# Minibinder design against a Bifidobacterium nitroreductase

Target, a nitroreductase from Bifidobacterium: MFIIDEHRNALIAKSKGVDPESEAFHLKNSYRFTQSQNDAAFALHAMETAAFSLGLGCVILGSPLNDIPGLIETLHLPEYTYPVLGLAIGKPDQEPALKPRMPRTMQFFENTYPADGDAVLAGLPEFDAAVHQYYDLRQADRPVDAFSDQIATVSQQDVSGKTLLDKAAAQGFDLDK

Starting minibinder, 63 residues: MKVLLQLGNAWVFIEADDDDKDEVTRIILIAMAVYSGDDDYTEEDYEELKEELSDGDDIIIDQ

The site has two adjoining parts. The target's N-terminal strand, M1 to D5, pairs through backbone hydrogen bonds with the binder's second strand and the loop before it, with target R8 nearby. Beside it, a largely nonpolar target helix, including A40, A43, A46, M47, A50 and L54, meets the binder's sheet and helix.

Each candidate is made from the current lead and compared with it. All structures and changes in binding described here are computed predictions, not measurements.

## The sheet and helix facing the target helix

The thing to know about A10L is that it leaves the predicted interaction about where it was. On the binder's second strand, leucine touches target D39 and A40 just as alanine does. Meanwhile, binder L7 loses target A43, and binder N9 loses target S36 and a backbone hydrogen bond to D39. The extra bulk seems to disturb its neighbours without finding a new partner. The starting design remains the current lead.

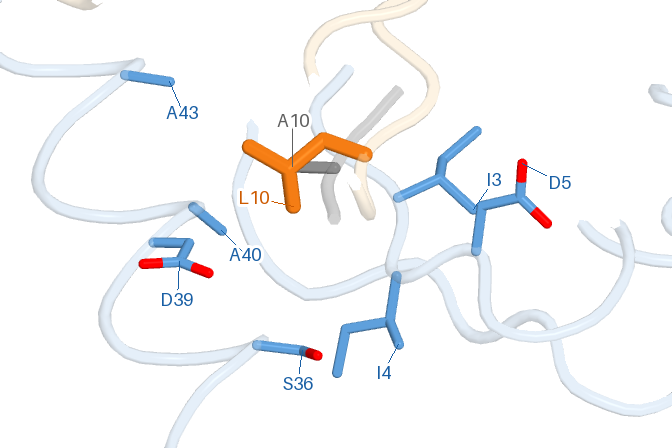
Binder A10L near target D39, A40 and A43, with the old side chain in gray, the new one in orange and target residues in blue. In every panel, a dashed line is a polar contact in that particular model; the description keeps to bonds found in a majority of the models.

Let's talk about W11L, A31T and Y35F. Together they help predicted binding, and this candidate becomes the current lead. On the second strand, L11 keeps the backbone pairing with target I3 but gives up tryptophan's hydrogen bond and packing with target D5. In the binder helix, T31 meets target A46 and M47 as alanine does, while F35 stays against target F42 and A43 but loses A46 in this model. Binder Q6 also loses its hydrogen bond to target R8.

These contacts do not explain the gain. Removing tyrosine's hydroxyl may suit a nonpolar surface, and threonine may fill space better than alanine, but no single mutation can be credited. All three carry forward.

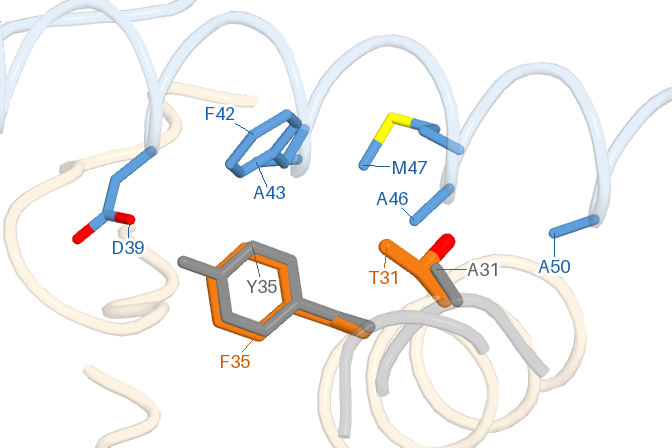
Binder Y35F and A31T beside target F42, A43, A46 and M47.

Here's the takeaway for V12I: predicted binding holds steady. This second-strand residue keeps its contact with target F2, and the longer side chain also reaches target A43. That added contact brings no clear benefit, so the current lead keeps valine.

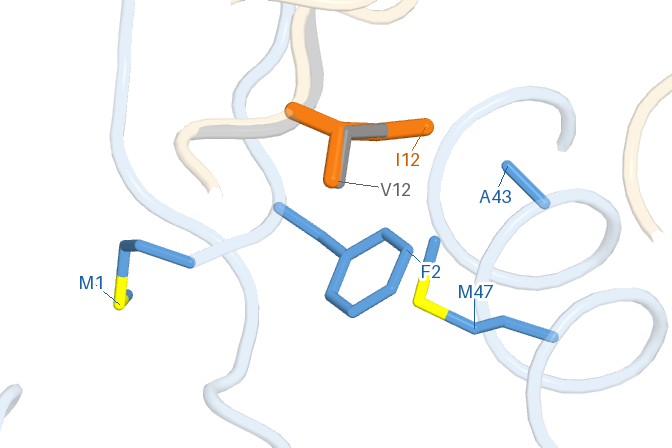
Binder V12I among target M1, F2, A43 and M47.

The candidate with L5Q, R26Q and I27L shows reduced predicted binding and is set aside. Position 5, on the binder's first strand, only grazes target M47 with either side chain, and helix position 26 stays against target L54. Binder L27 keeps target M47 and I89 but trades L56 for A50 and A51. Binder E23 loses L56 as well, although binder Q6 regains its bond to target R8 and V12 reaches target M47. The cost could come from uncovering L56, or from putting polar glutamine where leucine may support the binder's fold.

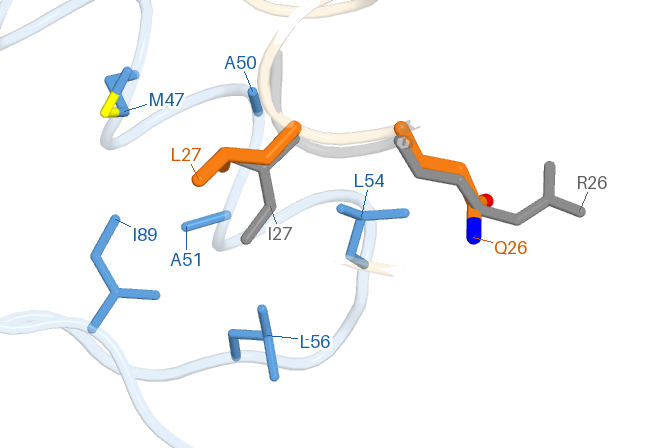
Binder I27L and R26Q with target M47, A50, A51, L54, L56 and I89.

## Around the target's N-terminal strand

Under Q6S, predicted affinity stays about level. On the binder's first strand, glutamine hydrogen-bonds to target D5 and lies against target R8, whereas serine hydrogen-bonds to R8 alone. One polar arrangement appears about as useful as the other, and Q6 stays.

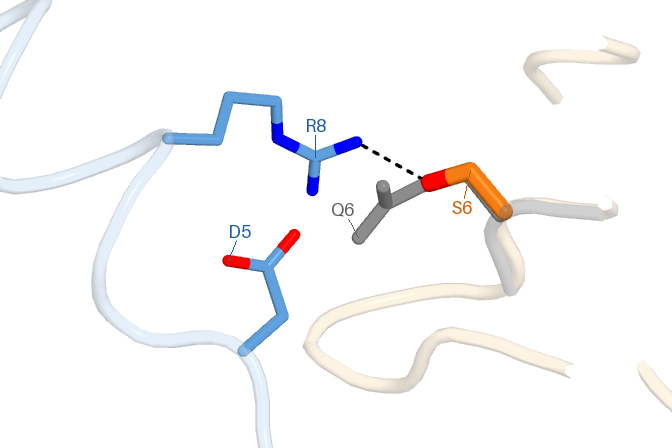
Binder Q6S beside target D5 and R8.

For F13L, the call on predicted binding is neutral. Leucine preserves the second strand's backbone bond to target M1 and its contact with target L75, and it also touches target I3. An aromatic ring seems unnecessary here, but replacing it gains nothing clear, so F13 is retained.

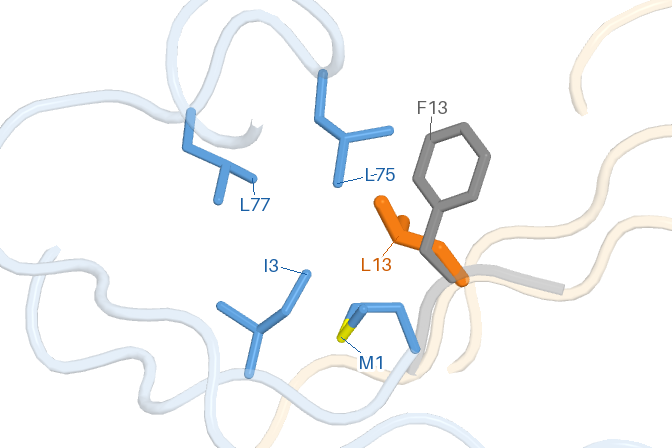
Binder F13L among target M1, I3, L75 and L77.

The thing to know about N9E, A10H and I30W is that together they greatly weaken the predicted interaction. In the binder loop, E9 keeps the backbone bond to target D5 and the hydrogen bond to the target's own N9. However, it loses its hold on target S36 and D39 and brings a negative charge close to target E6 and D39. Binder H10 adds target A43 to its contacts, while W30 on the helix keeps target A50 but loses L54.

Binder L7, I14 and E23 also lose target A43, M47 and L56 respectively, though L11 gains target D5. Charge repulsion is a plausible cause, as is crowding by the larger rings. None of these mutations is kept.

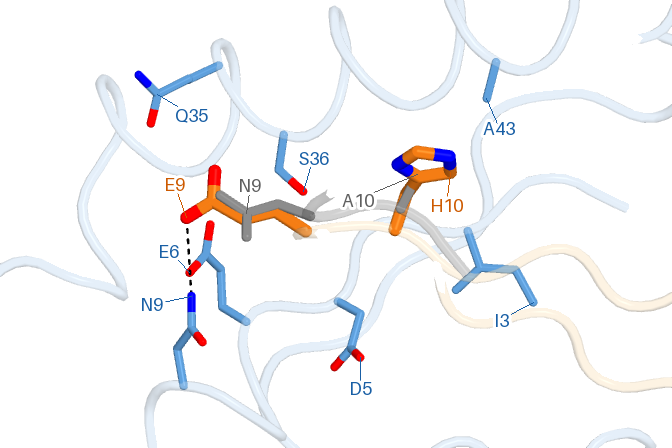
Binder N9E and A10H near target D5, E6, N9, S36 and A43.

Let's talk about Q6S, F13I and T31S. They make little difference to predicted binding, and the current lead stands. Binder S6 again exchanges glutamine's contacts for a hydrogen bond to target R8, and I13 keeps target M1 and L75 while adding I3. On the binder helix, S31 holds target M47 but loses A46, and on the sheet L11 picks up target D5. These positions seem tolerant of modest changes, although small gains and losses could be cancelling.

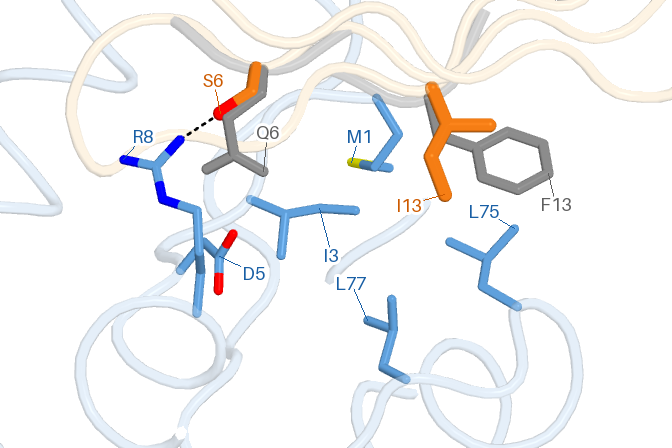
Binder F13I and Q6S with target M1, I3, D5, R8 and L75.

## The binder's C-terminus

Here's the takeaway for Q63N: modelled binding is essentially unchanged. Neither amide at the binder's last position makes a lasting contact with the target, which probably explains why its length matters so little. Q63 stays.

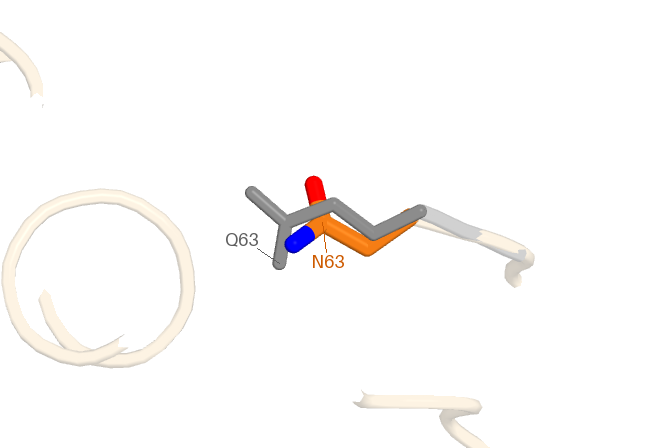
Binder Q63N, with no target residue near enough to be drawn.

## Across the sheet and along the binder helix

The candidate with A10S, E23R and R26L shows weaker predicted binding and is dropped. Binder S10 still meets target D39 and A40, and on the helix R23 and L26 still meet target L56 and L54 respectively. With the partners unchanged, the contacts do not explain the loss. A hydroxyl in a tight space, or altered charge pairing along the binder helix, might contribute.

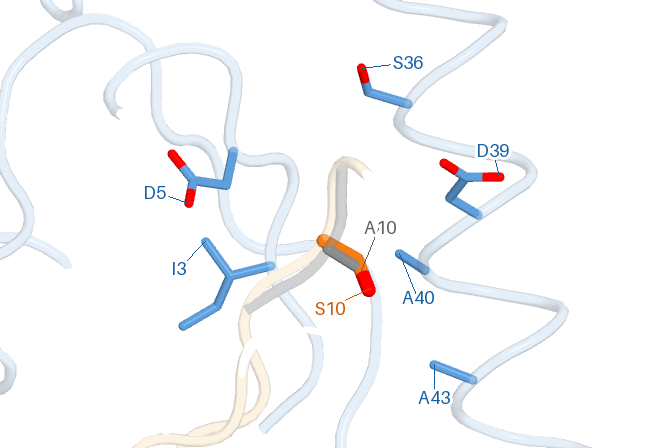
Binder A10S near target S36, D39, A40 and A43.

Under L7K, L11I and I27K, predicted affinity falls sharply. Binder K7 still reaches target A43, and I11 keeps its backbone bond while adding side-chain contact with target I3 and D5. Binder K27, however, leaves the patch formed by target M47, L56 and I89 and merely brushes L54.

The binder shifts. Its I28 takes over target L56 and I89, and T31 reaches target A50, while its E23 and I30 lose their partners. Burying a charge among nonpolar groups is costly, so the lysines are the likely cause, though neither is tested alone. The current lead is unchanged.

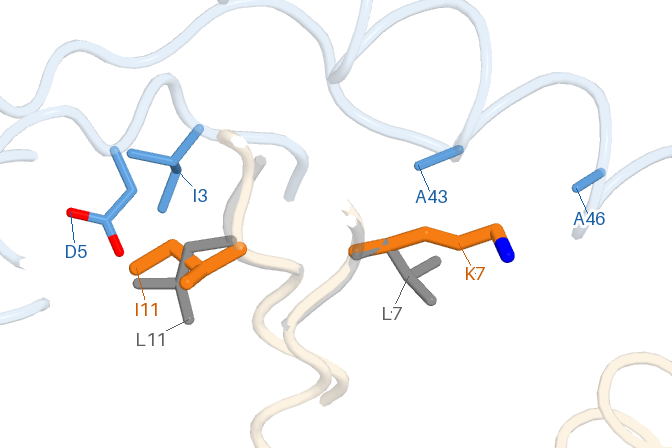
Binder L11I and L7K with target I3, D5, A43 and A46.

For Q6T, the predicted effect on binding is neutral. Like serine, threonine hydrogen-bonds to target R8, replacing glutamine's bond to target D5 and its packing against R8. This supports the view that the position accepts several uncharged polar side chains. The current lead keeps Q6.

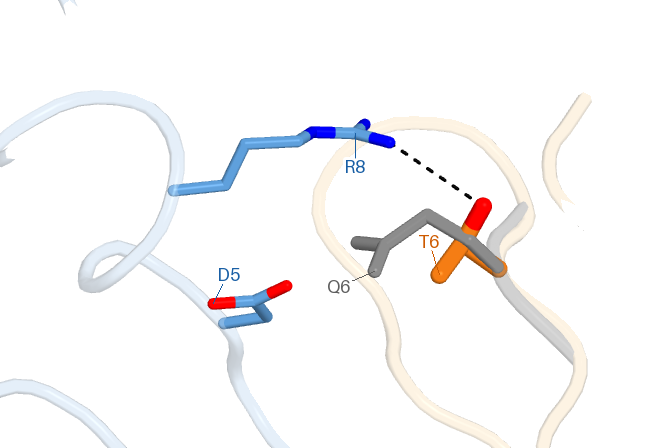
Binder Q6T beside target D5 and R8.

The thing to know about A10K, E23D and I27V is that they leave the modelled interaction far weaker. Binder K10 reaches target A43 as well as D39 and A40, while binder L7 loses A43. Binder N9 rearranges, giving up its bond to target N9 and its backbone bond to D39 for new contacts with target S36 and D39.

On the binder helix, the shorter D23 only skims target L54, L56 and K91, and V27 keeps target M47 but loses L56 and I89. Any attraction between lysine and D39 is apparently outweighed, perhaps by crowding at the sheet and poor reach from the helix. The candidate is discarded.

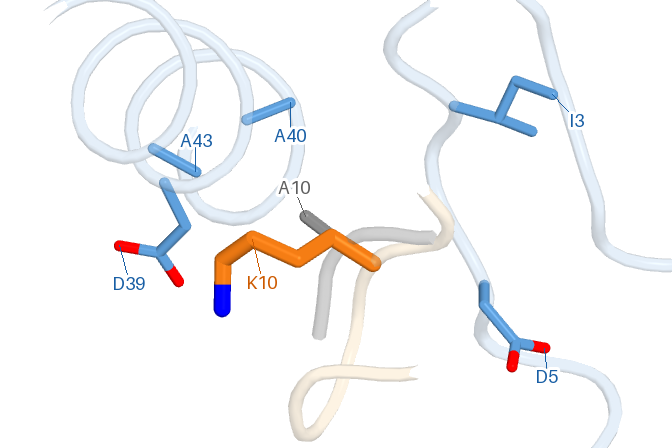
Binder A10K near target D39, A40 and A43.

Let's talk about A10R, E23I and I27A. They severely hurt predicted binding and are not carried forward. In the current lead, binder A10 sits against target D39 and A40, E23 against L56, and I27 against M47, L56 and I89. The mutated binder cannot be placed reliably on the target, so its contacts are unknown. A much larger residue at 10 and a much smaller one at 27 may spoil the fit in both places.

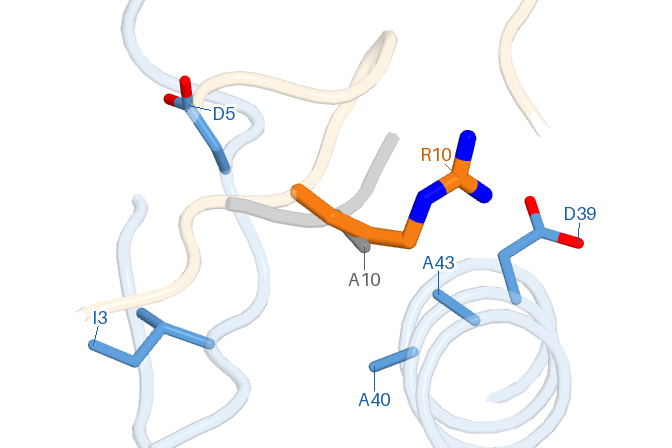
Binder A10R with target I3, D5, D39, A40 and A43.

Here's the takeaway for I30R: predicted binding improves, and this candidate becomes the current lead. On the binder helix, isoleucine rests against target A50 and L54. Arginine keeps A50, gives up L54 and forms a hydrogen bond to target S53. As the only mutation, it earns the credit. Its hydrocarbon stem probably preserves some packing while its charged tip finds a polar partner, something the earlier tryptophan at this position does not do.

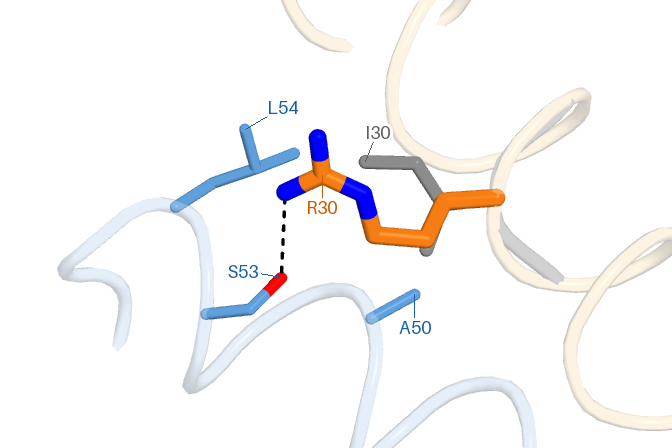
Binder I30R beside target A50, S53 and L54.

The candidate with V12I, I27V and G56Y shows reduced binding in the prediction, so the current lead stays. Binder I12 keeps target F2 and adds M47, and binder loop position 56 has no persistent target contact before or after. Binder V27 again holds target M47 but loses L56 and I89. Binder L11 gains target I3, but L7 loses target A43 and D62 loses its salt bridge to target R8. Since V12I alone is neutral in an earlier lead, suspicion falls on I27V, although G56Y could affect the fold.

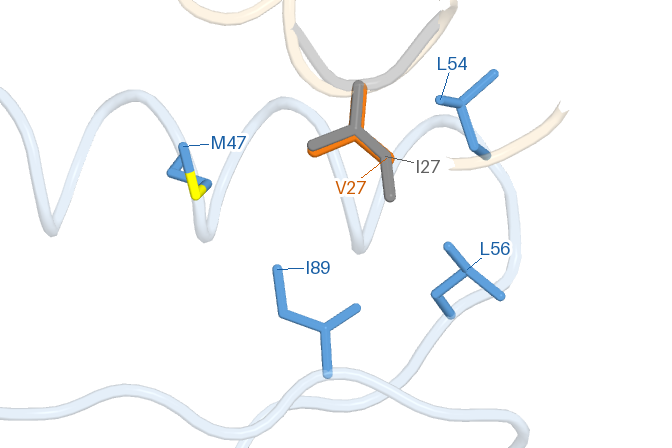
Binder I27V among target M47, L54, L56 and I89.

Under Q6F, L11P and T31I, expected affinity drops steeply. Binder F6 lies against target R8 but cannot make glutamine's hydrogen bond to target D5. On the helix, I31 adds target A50 to A46 and M47. Binder P11 retains a backbone bond to target I3 and touches I3 and D5. Nearby, binder N9 loses its backbone pairing with target D5 and its contacts with target N9 and S36, gaining a hydrogen bond to D39.

Proline lacks a backbone NH and fits strands poorly, so it may distort this edge, though the other mutations could share the blame. None is kept.

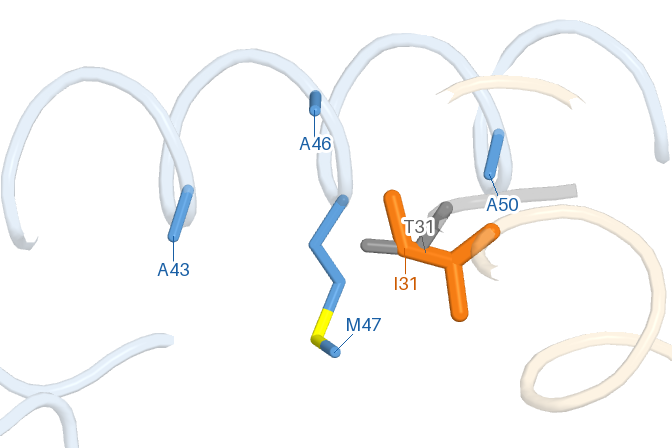
Binder T31I beside target A43, A46, M47 and A50.

## The whole interface

The best design carries W11L, I30R, A31T and Y35F, and is predicted to bind far better than the starting design. Its interface is modelled with confidence.

Final sequence: MKVLLQLGNALVFIEADDDDKDEVTRIILRTMAVFSGDDDYTEEDYEELKEELSDGDDIIIDQ

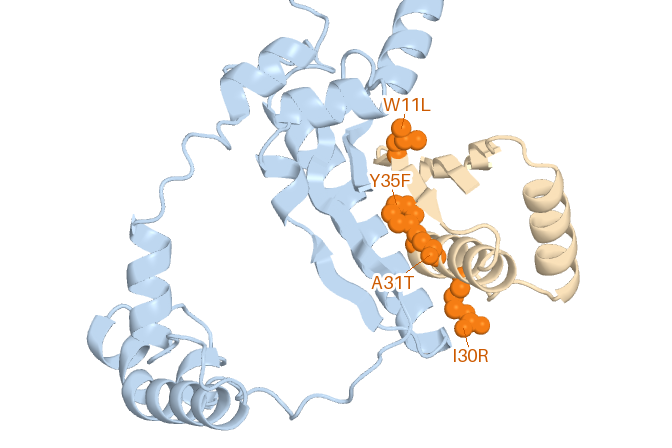
The final complex, with the target in pale blue, the binder in pale orange and side chains that differ from the start as orange spheres.

The predictions favor a binder that pairs with the target's N-terminal strand while covering the neighbouring nonpolar helix. Binder positions 9, 11 and 13 supply the backbone bonds to target D5, I3 and M1. The favored arrangement has asparagine at 9, leucine at 11 and hydrophobic side chains at 7, 12, 13 and 14. Alanine is enough at 10, where leucine is tolerated. Position 6 accepts glutamine, serine or threonine near target R8, which also forms a salt bridge with binder D62.

On the binder helix, the predictions favor isoleucine at 27, spanning target M47, L56 and I89. Every candidate that replaces it fares worse, though always alongside other mutations. Binder E23 and R26 cover target L56 and L54, while T31, V34 and F35 cover the stretch from target F42 to T49. Arginine at 30, reaching target S53, is the one gain traced to a single mutation.

The things to avoid are inferred from combined mutations: an acid at binder position 9, polar or charged replacements at 10, proline in the pairing strand, lysine at 7 or 27, and a side chain at 27 too short to reach target L56 and I89.